Biochemist: The target is thioredoxin, with this sequence: MGDHGNVKIVTDKSDLEKILKDAGGKLVIIDFSAKWCGPCKNIHPKYTALSSQYSDAVFLTVDVDDAEEIAAAYDVSSMPTFVFVKNGKSVERFSGANPTKLEEMINKLK

The starting minibinder is: DFFKEYKEYRRKGEELVKQTDDEEILYPYFLEFFLFGTGDDKNDDPPYIEKDVLGMMQYFIDENR

The predicted pose of the binder on its target:
């Protein structure tokens, strides 16, 4: 059970592809996380709050241990990693539990 | 490939917590695993990560014993 507000947990790559297609020009954020990852847990309340605050964007979470195909497809090399997608293309990414940078990037790209 | 190394770290960590309770063995292993997984560099100003590493150790213990 995800503690996710408006955050959607995605495990299946085909579901992710449909979400990205359906989002069109909306910003999609993908949070790559793992259950052991303390920094991922520490930023998660902010991520959840942002999902309610920026309802025009789509907020997703991918657990790399539950969704290996998705994680591999995005060449994730550390957790947490936030990938920002518009029109089906990754337009930005950053790693690390930086809540200020997360909100700044959302405002830049929304 | 990050995920090939990541899966190996997971596999070895899962085995290690089954083999020993000794934190002098477990902590250095999970410290290295944690740094690999979060991308932190021992050579930079290391974050205060001890709680996160101990939490990671406990997660693996709980899942594998």

None of these binders has been made or assayed, so every structure and outcome is a prediction.

What happens with isoleucine in place of the binder's Phe3?

Structural biologist: Phe3, in helix 1, rests against the target's Ala71, Ala72 and Val76. The mutant is predicted to bind about as well, so the starting design remains the running best. Isoleucine keeps both alanines but loses Val76, while binder Lys7 settles against target Glu68, perhaps compensating.

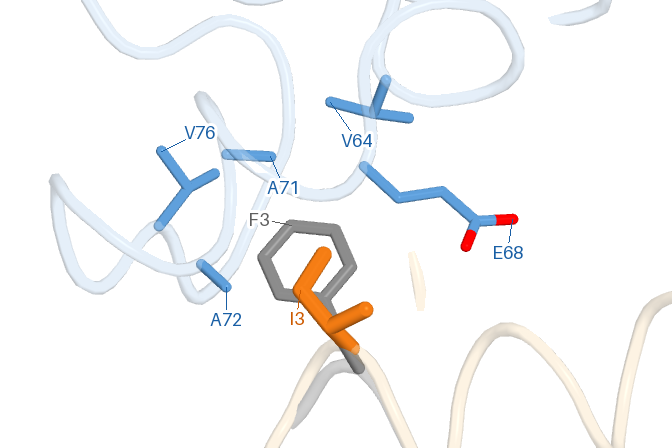
Isoleucine (orange) in place of Phe3 (gray), with target residues in blue, including Ala71, Ala72 and Val76. The close-ups each come from a single predicted structure, whose polar contacts are dashed; some don't hold up in repeat predictions, and the text doesn't count them.

Biochemist: What about leucine in place of Tyr6, with glutamate in place of Asp52?

Structural biologist: Tyr6, in helix 1, hydrogen-bonds to the target's Trp36 and Asp65 and lies against them, Val64 and Met79. Asp52, in helix 3, touches target Gly38. By the model, this mutant is less likely to bind. Leucine touches only Trp36, which binder Phe34 and Thr38 now miss and Phe33 reaches. Glutamate keeps Gly38 and hydrogen-bonds to target Asn42. Losing tyrosine's ring and hydroxyl may be the cost, though the substitutions come together.

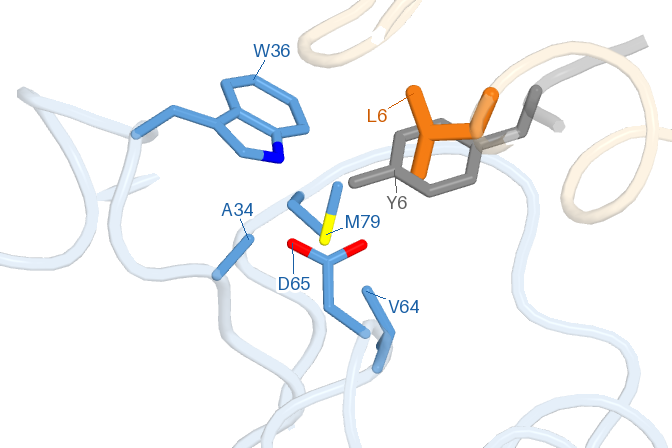
Leucine in place of Tyr6, with target Trp36, Val64, Asp65 and Met79.

Biochemist: And glutamate in place of Thr38, with valine in place of Met56?

Structural biologist: Thr38 in helix 2 and Met56 in helix 3 both lean on the target's Trp36. Predicted binding is far weaker. The model cannot place this binder reliably, so there are no new contacts to describe. A charge beside the tryptophan ring could be responsible, as could the shorter, branched valine, or both.

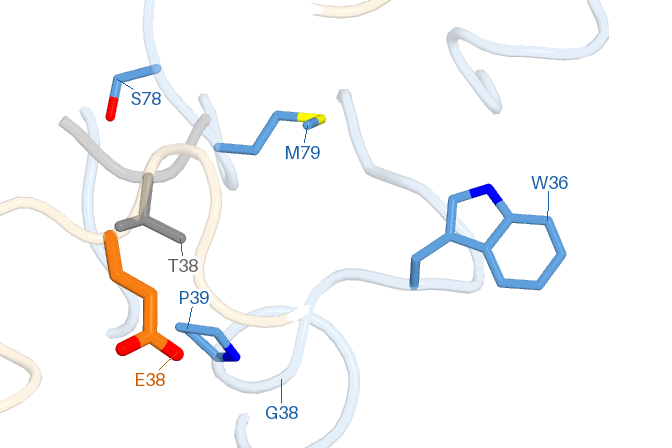
Glutamate in place of Thr38, with target Trp36, Pro39 and Met79.

Biochemist: How does methionine in place of Phe3 fare?

Structural biologist: It replaces the ring lying against target Ala71, Ala72 and Val76. This mutant is predicted to bind more tightly and becomes the running best. Methionine keeps the alanines and trades Val76 for the target's Val64 and Glu68, and binder Lys7 also rests against Glu68. A flexible, unbranched chain probably follows this surface better than phenylalanine or isoleucine.

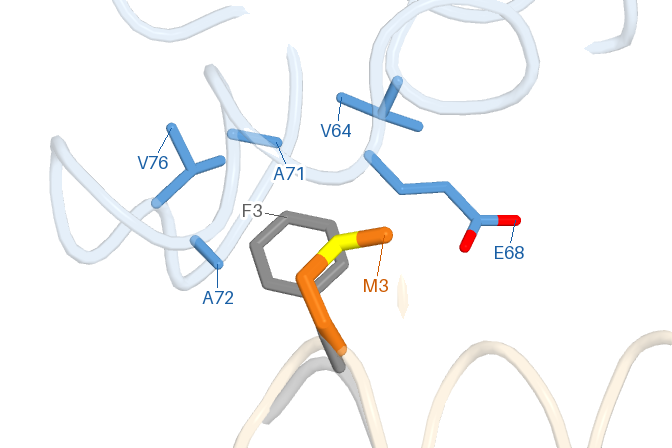
Methionine in place of Phe3, with target Val64, Glu68, Ala71 and Ala72.

Biochemist: With Met3 carried forward, what does isoleucine in place of Tyr6 do?

Structural biologist: The tyrosine supplies hydrogen bonds to target Trp36 and Asp65 and contact with Val64 and Met79. The model expects weaker binding than for the running best. Isoleucine retains only Trp36, binder Phe33 again takes over from Phe34 and Thr38 there, and Met3 loses target Ala72. Like leucine, it seems to lack the reach and the hydroxyl this site favors.

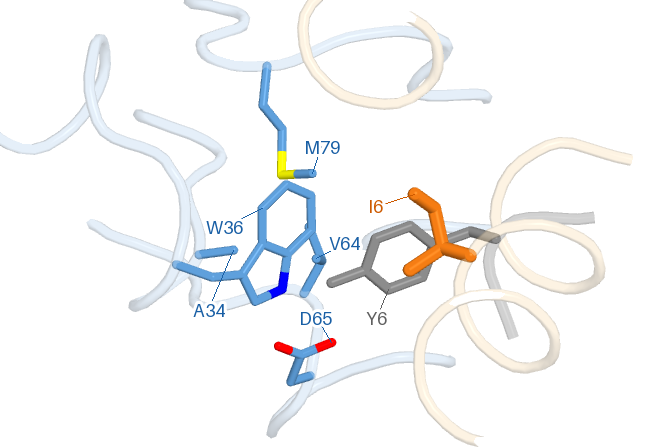
Isoleucine in place of Tyr6, with target Trp36, Val64, Asp65 and Met79.

Biochemist: What comes of glutamate in place of Tyr59?

Structural biologist: Tyr59, in helix 3, covers the target's Lys35 and Trp36. The mutant is much less likely to bind, by the model. Glutamate still touches Trp36 and forms a salt bridge with target Lys41, but the binder shifts. Its Met3 leaves target Glu68 and Ala72, and its Tyr6 hydrogen-bonds to the backbone of Trp36 instead of the side chain. The new charge pair apparently cannot replace a broad aromatic surface.

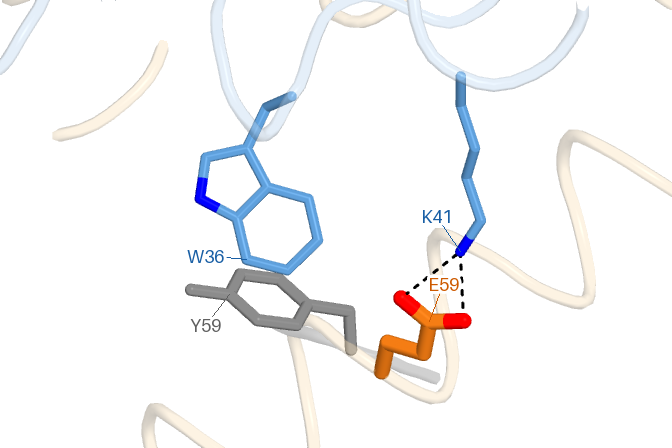
Glutamate in place of Tyr59, with target Trp36 and Lys41 and the old binder overlaid on the new pose.

Biochemist: And serine in place of Asp1, with isoleucine in place of Asp40?

Structural biologist: Both aspartates sit in loops, without lasting contact with the target. Predicted binding is tighter, making this the running best. Ser1 stays clear, Ile40 grazes target Pro39, and binder Phe2 gains contact with target Met79. These small changes hardly explain the result, and neither substitution can be credited alone.

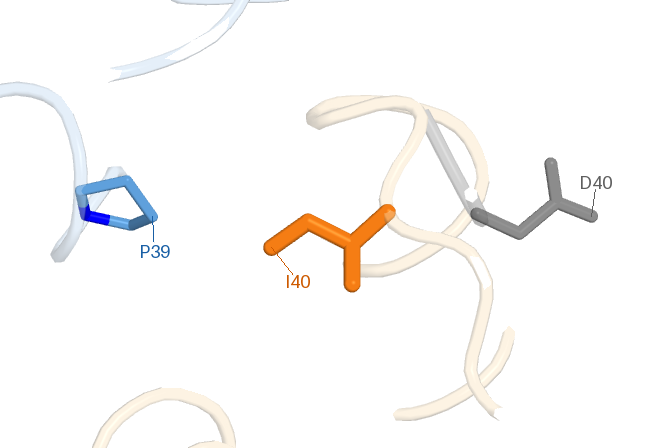
Isoleucine in place of Asp40, with target Pro39.

Biochemist: Keeping those, what about leucine in place of Phe2 and leucine in place of Phe60?

Structural biologist: Phe2, in helix 1, spans the target loop from Val76 to Met79, while Phe60, in helix 3, meets target Trp36. This pair is predicted to bind more weakly. Leu2 reaches only Ser77 on that loop, Leu60 makes no consistent contact, and binder Met3 loses target Glu68. Leucine is probably too small at one or both positions.

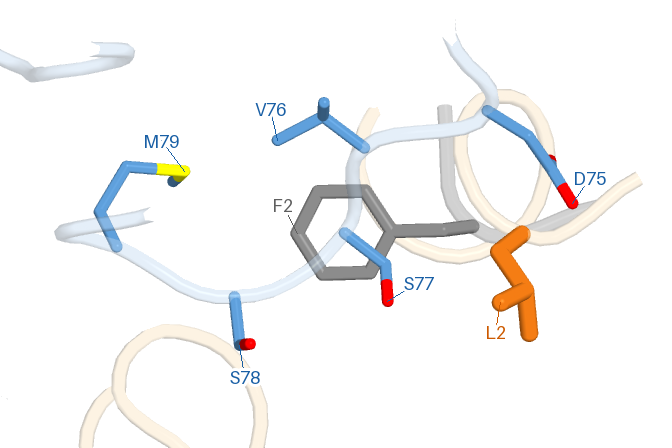
Leucine in place of Phe2, with the target stretch from Asp75 to Met79.

Biochemist: What happens with tryptophan in place of Met56?

Structural biologist: Met56 nestles against target Trp36. By the model, binding becomes far less likely. The new ring still meets Trp36, but binder Phe34 and Thr38 lose it, and Tyr59 comes off target Lys35. The extra bulk seems to disturb the fit of its neighbors.

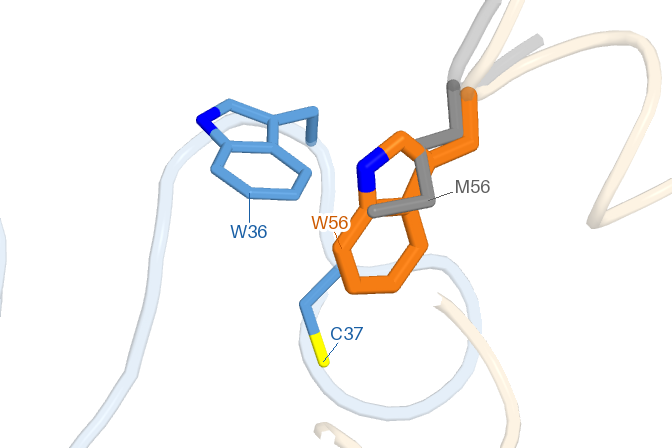
Tryptophan in place of Met56, with target Trp36 and Cys37.

Biochemist: And lysine in place of Arg10?

Structural biologist: Arg10, in helix 1, lies against target Asp65 and forms a salt bridge with it. Predicted binding is essentially unchanged, and the running best keeps arginine. Lysine makes the same contacts, suggesting that either long, positive side chain serves.

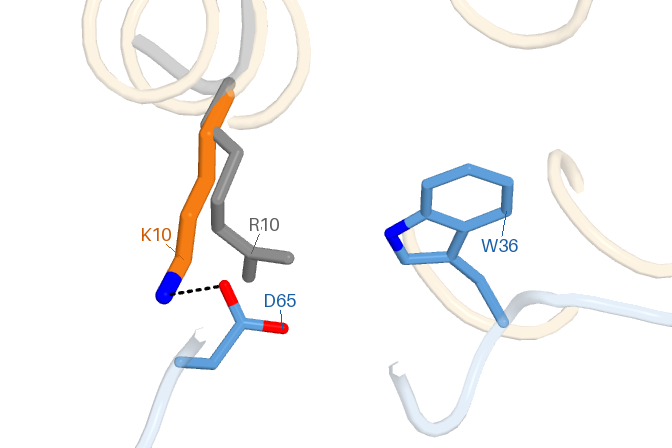
Lysine in place of Arg10, with target Trp36 and Asp65.

Biochemist: How about glutamine in place of Tyr48?

Structural biologist: Tyr48, in helix 3, has no persistent contact with the target. The mutant is more likely to bind, by the model, and takes over as the running best. Glutamine only brushes target Asn42. A smaller polar group may suit that edge, but so faint a contact leaves the gain largely unexplained.

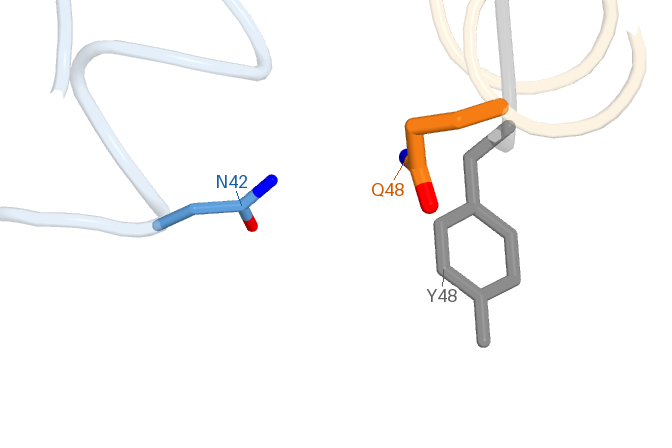
Glutamine in place of Tyr48, with target Asn42.

Biochemist: With Gln48 retained, what does asparagine in place of Asp52 do?

Structural biologist: Asp52 sits against target Gly38. The model expects similar binding, so the running best stands. Asparagine lightly touches the target's Gly38 and Pro39, and the negative charge appears dispensable.

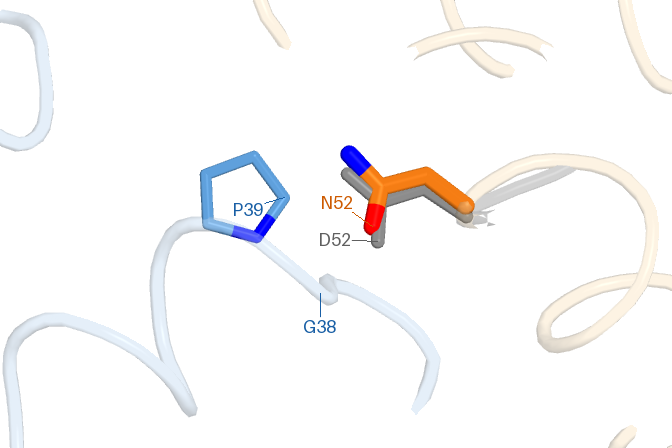
Asparagine in place of Asp52, with target Gly38 and Pro39.

Biochemist: What about isoleucine in place of Phe2, with tryptophan in place of Tyr59?

Structural biologist: Phe2 lies along target Val76 to Met79, and Tyr59 over target Lys35 and Trp36. Together, the substitutions weaken predicted binding. Trp59 keeps both partners, but Ile2 holds only target Ser77. Binder Met3 also loses target Val64 and Glu68, and Phe34 loses Trp36. The reduced loop contact echoes leucine at position 2, although the larger ring at 59 could contribute.

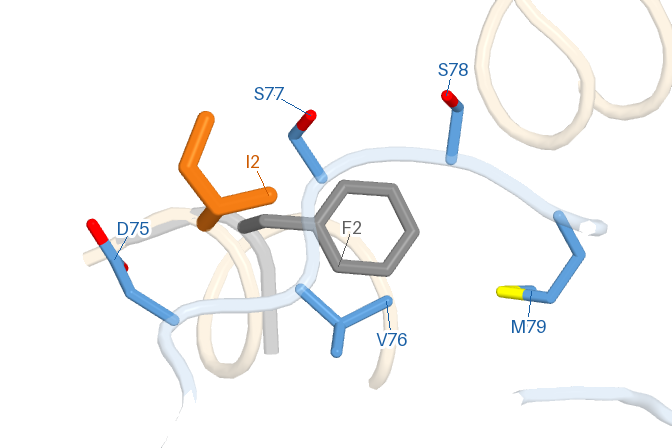
Isoleucine in place of Phe2, with the target stretch from Asp75 to Met79.

Biochemist: And phenylalanine in place of Met56?

Structural biologist: That methionine is among the side chains surrounding target Trp36. The mutant is predicted to bind far more weakly. Phenylalanine touches Trp36, but binder Phe60 no longer does. As with tryptophan, a rigid ring probably crowds a space to which methionine can adapt.

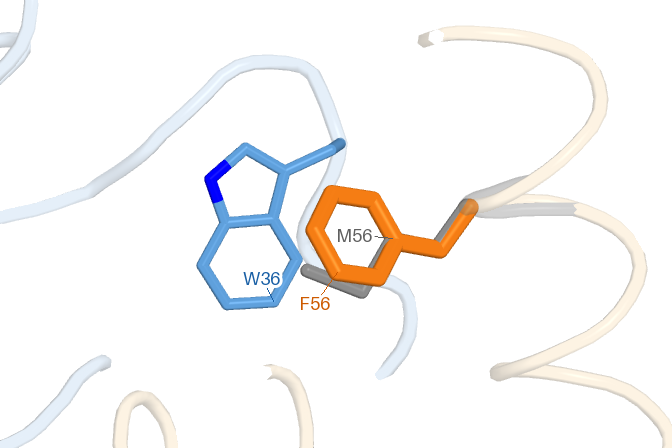
Phenylalanine in place of Met56, with target Trp36.

Biochemist: How does leucine in place of Asp52 fare?

Structural biologist: The aspartate's partner is target Gly38. By the model, this mutant is about as likely to bind, and it is not carried forward. Leucine covers the target's Gly38 and Pro39, while binder Phe33 replaces Phe34 against target Trp36. Extra nonpolar contact here seems to add little.

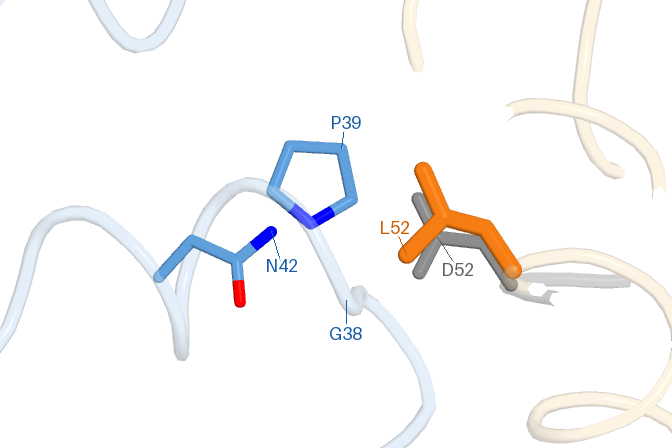
Leucine in place of Asp52, with target Gly38, Pro39 and Asn42.

Biochemist: What comes of leucine in place of Lys7, with arginine in place of Ile40?

Structural biologist: Lys7, in helix 1, rests on target Glu68 and forms a salt bridge with it, while Ile40 skims target Pro39. Predicted binding hardly moves, leaving the running best as it is. Leucine touches Glu68 without the bridge, and arginine still skims Pro39. Binder Phe2 loses target Met79, and Arg10 lies less snugly against target Asp65. The Lys7 bridge looks nonessential, unless the substitutions offset each other.

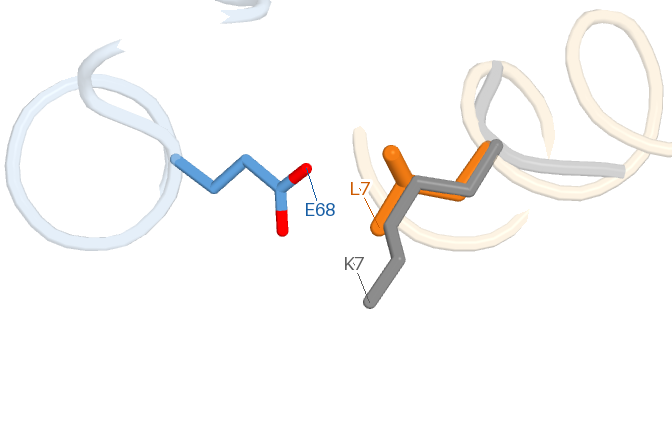
Leucine in place of Lys7, with target Glu68.

Biochemist: And glutamate in place of Gln48, with histidine in place of Asp52?

Structural biologist: Gln48 just reaches target Asn42, and Asp52 meets target Gly38. The mutant is predicted to bind about as tightly, so neither substitution is kept. Glutamate still brushes Asn42, and histidine lies against the target's Gly38 and Pro39. This edge seems tolerant of varied chemistry.

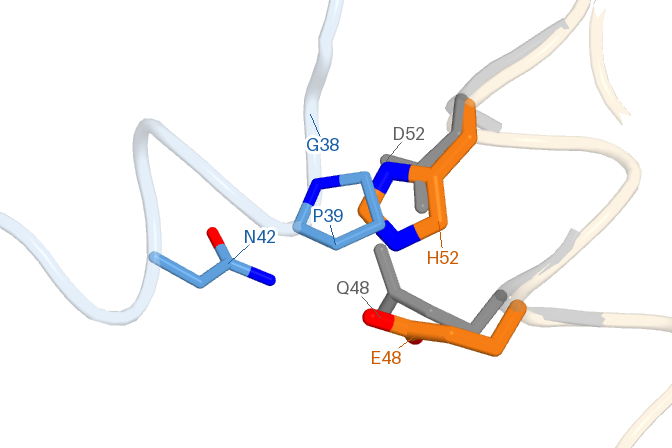
Histidine in place of Asp52 and glutamate in place of Gln48, with target Gly38, Pro39 and Asn42.

Biochemist: Which design is best overall?

Structural biologist: The one carrying Ser1, Met3, Ile40 and Gln48, which is predicted to bind far more tightly than the start: SFMKEYKEYRRKGEELVKQTDDEEILYPYFLEFFLFGTGIDKNDDPPQIEKDVLGMMQYFIDENR

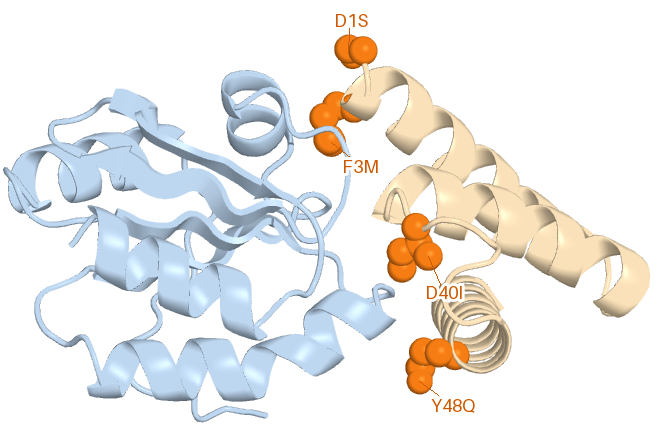
The final complex, with the target pale blue, the binder pale orange and side chains that differ from the start as orange spheres.

Biochemist: So what does this target want from a binder?

Structural biologist: The predictions favor a close fit around the target's Trp36, made by binder Tyr6, Phe34, Thr38, Met56, Tyr59 and Phe60. They prefer tyrosine at 6, which also hydrogen-bonds to Trp36 and Asp65, flexible methionine at 56, and an aromatic ring at 59. Alongside, the favored design lays Phe2 across the target's Val76 to Met79 loop, with a backbone hydrogen bond from binder Gly37 to Met79. Methionine suits position 3, and either arginine or lysine at 10 pairs with target Asp65.

At the edges, position 52 accepts varied side chains, glutamine is preferred to tyrosine at 48, and Ser1 with Ile40 is preferred to the two aspartates. By the model, the things to avoid are leucine or isoleucine at 6, large rings at 56 and glutamate at 59. Smaller aliphatic residues at 2 or 60, glutamate at 38 and valine at 56 also look unfavorable, though that evidence comes only from paired substitutions.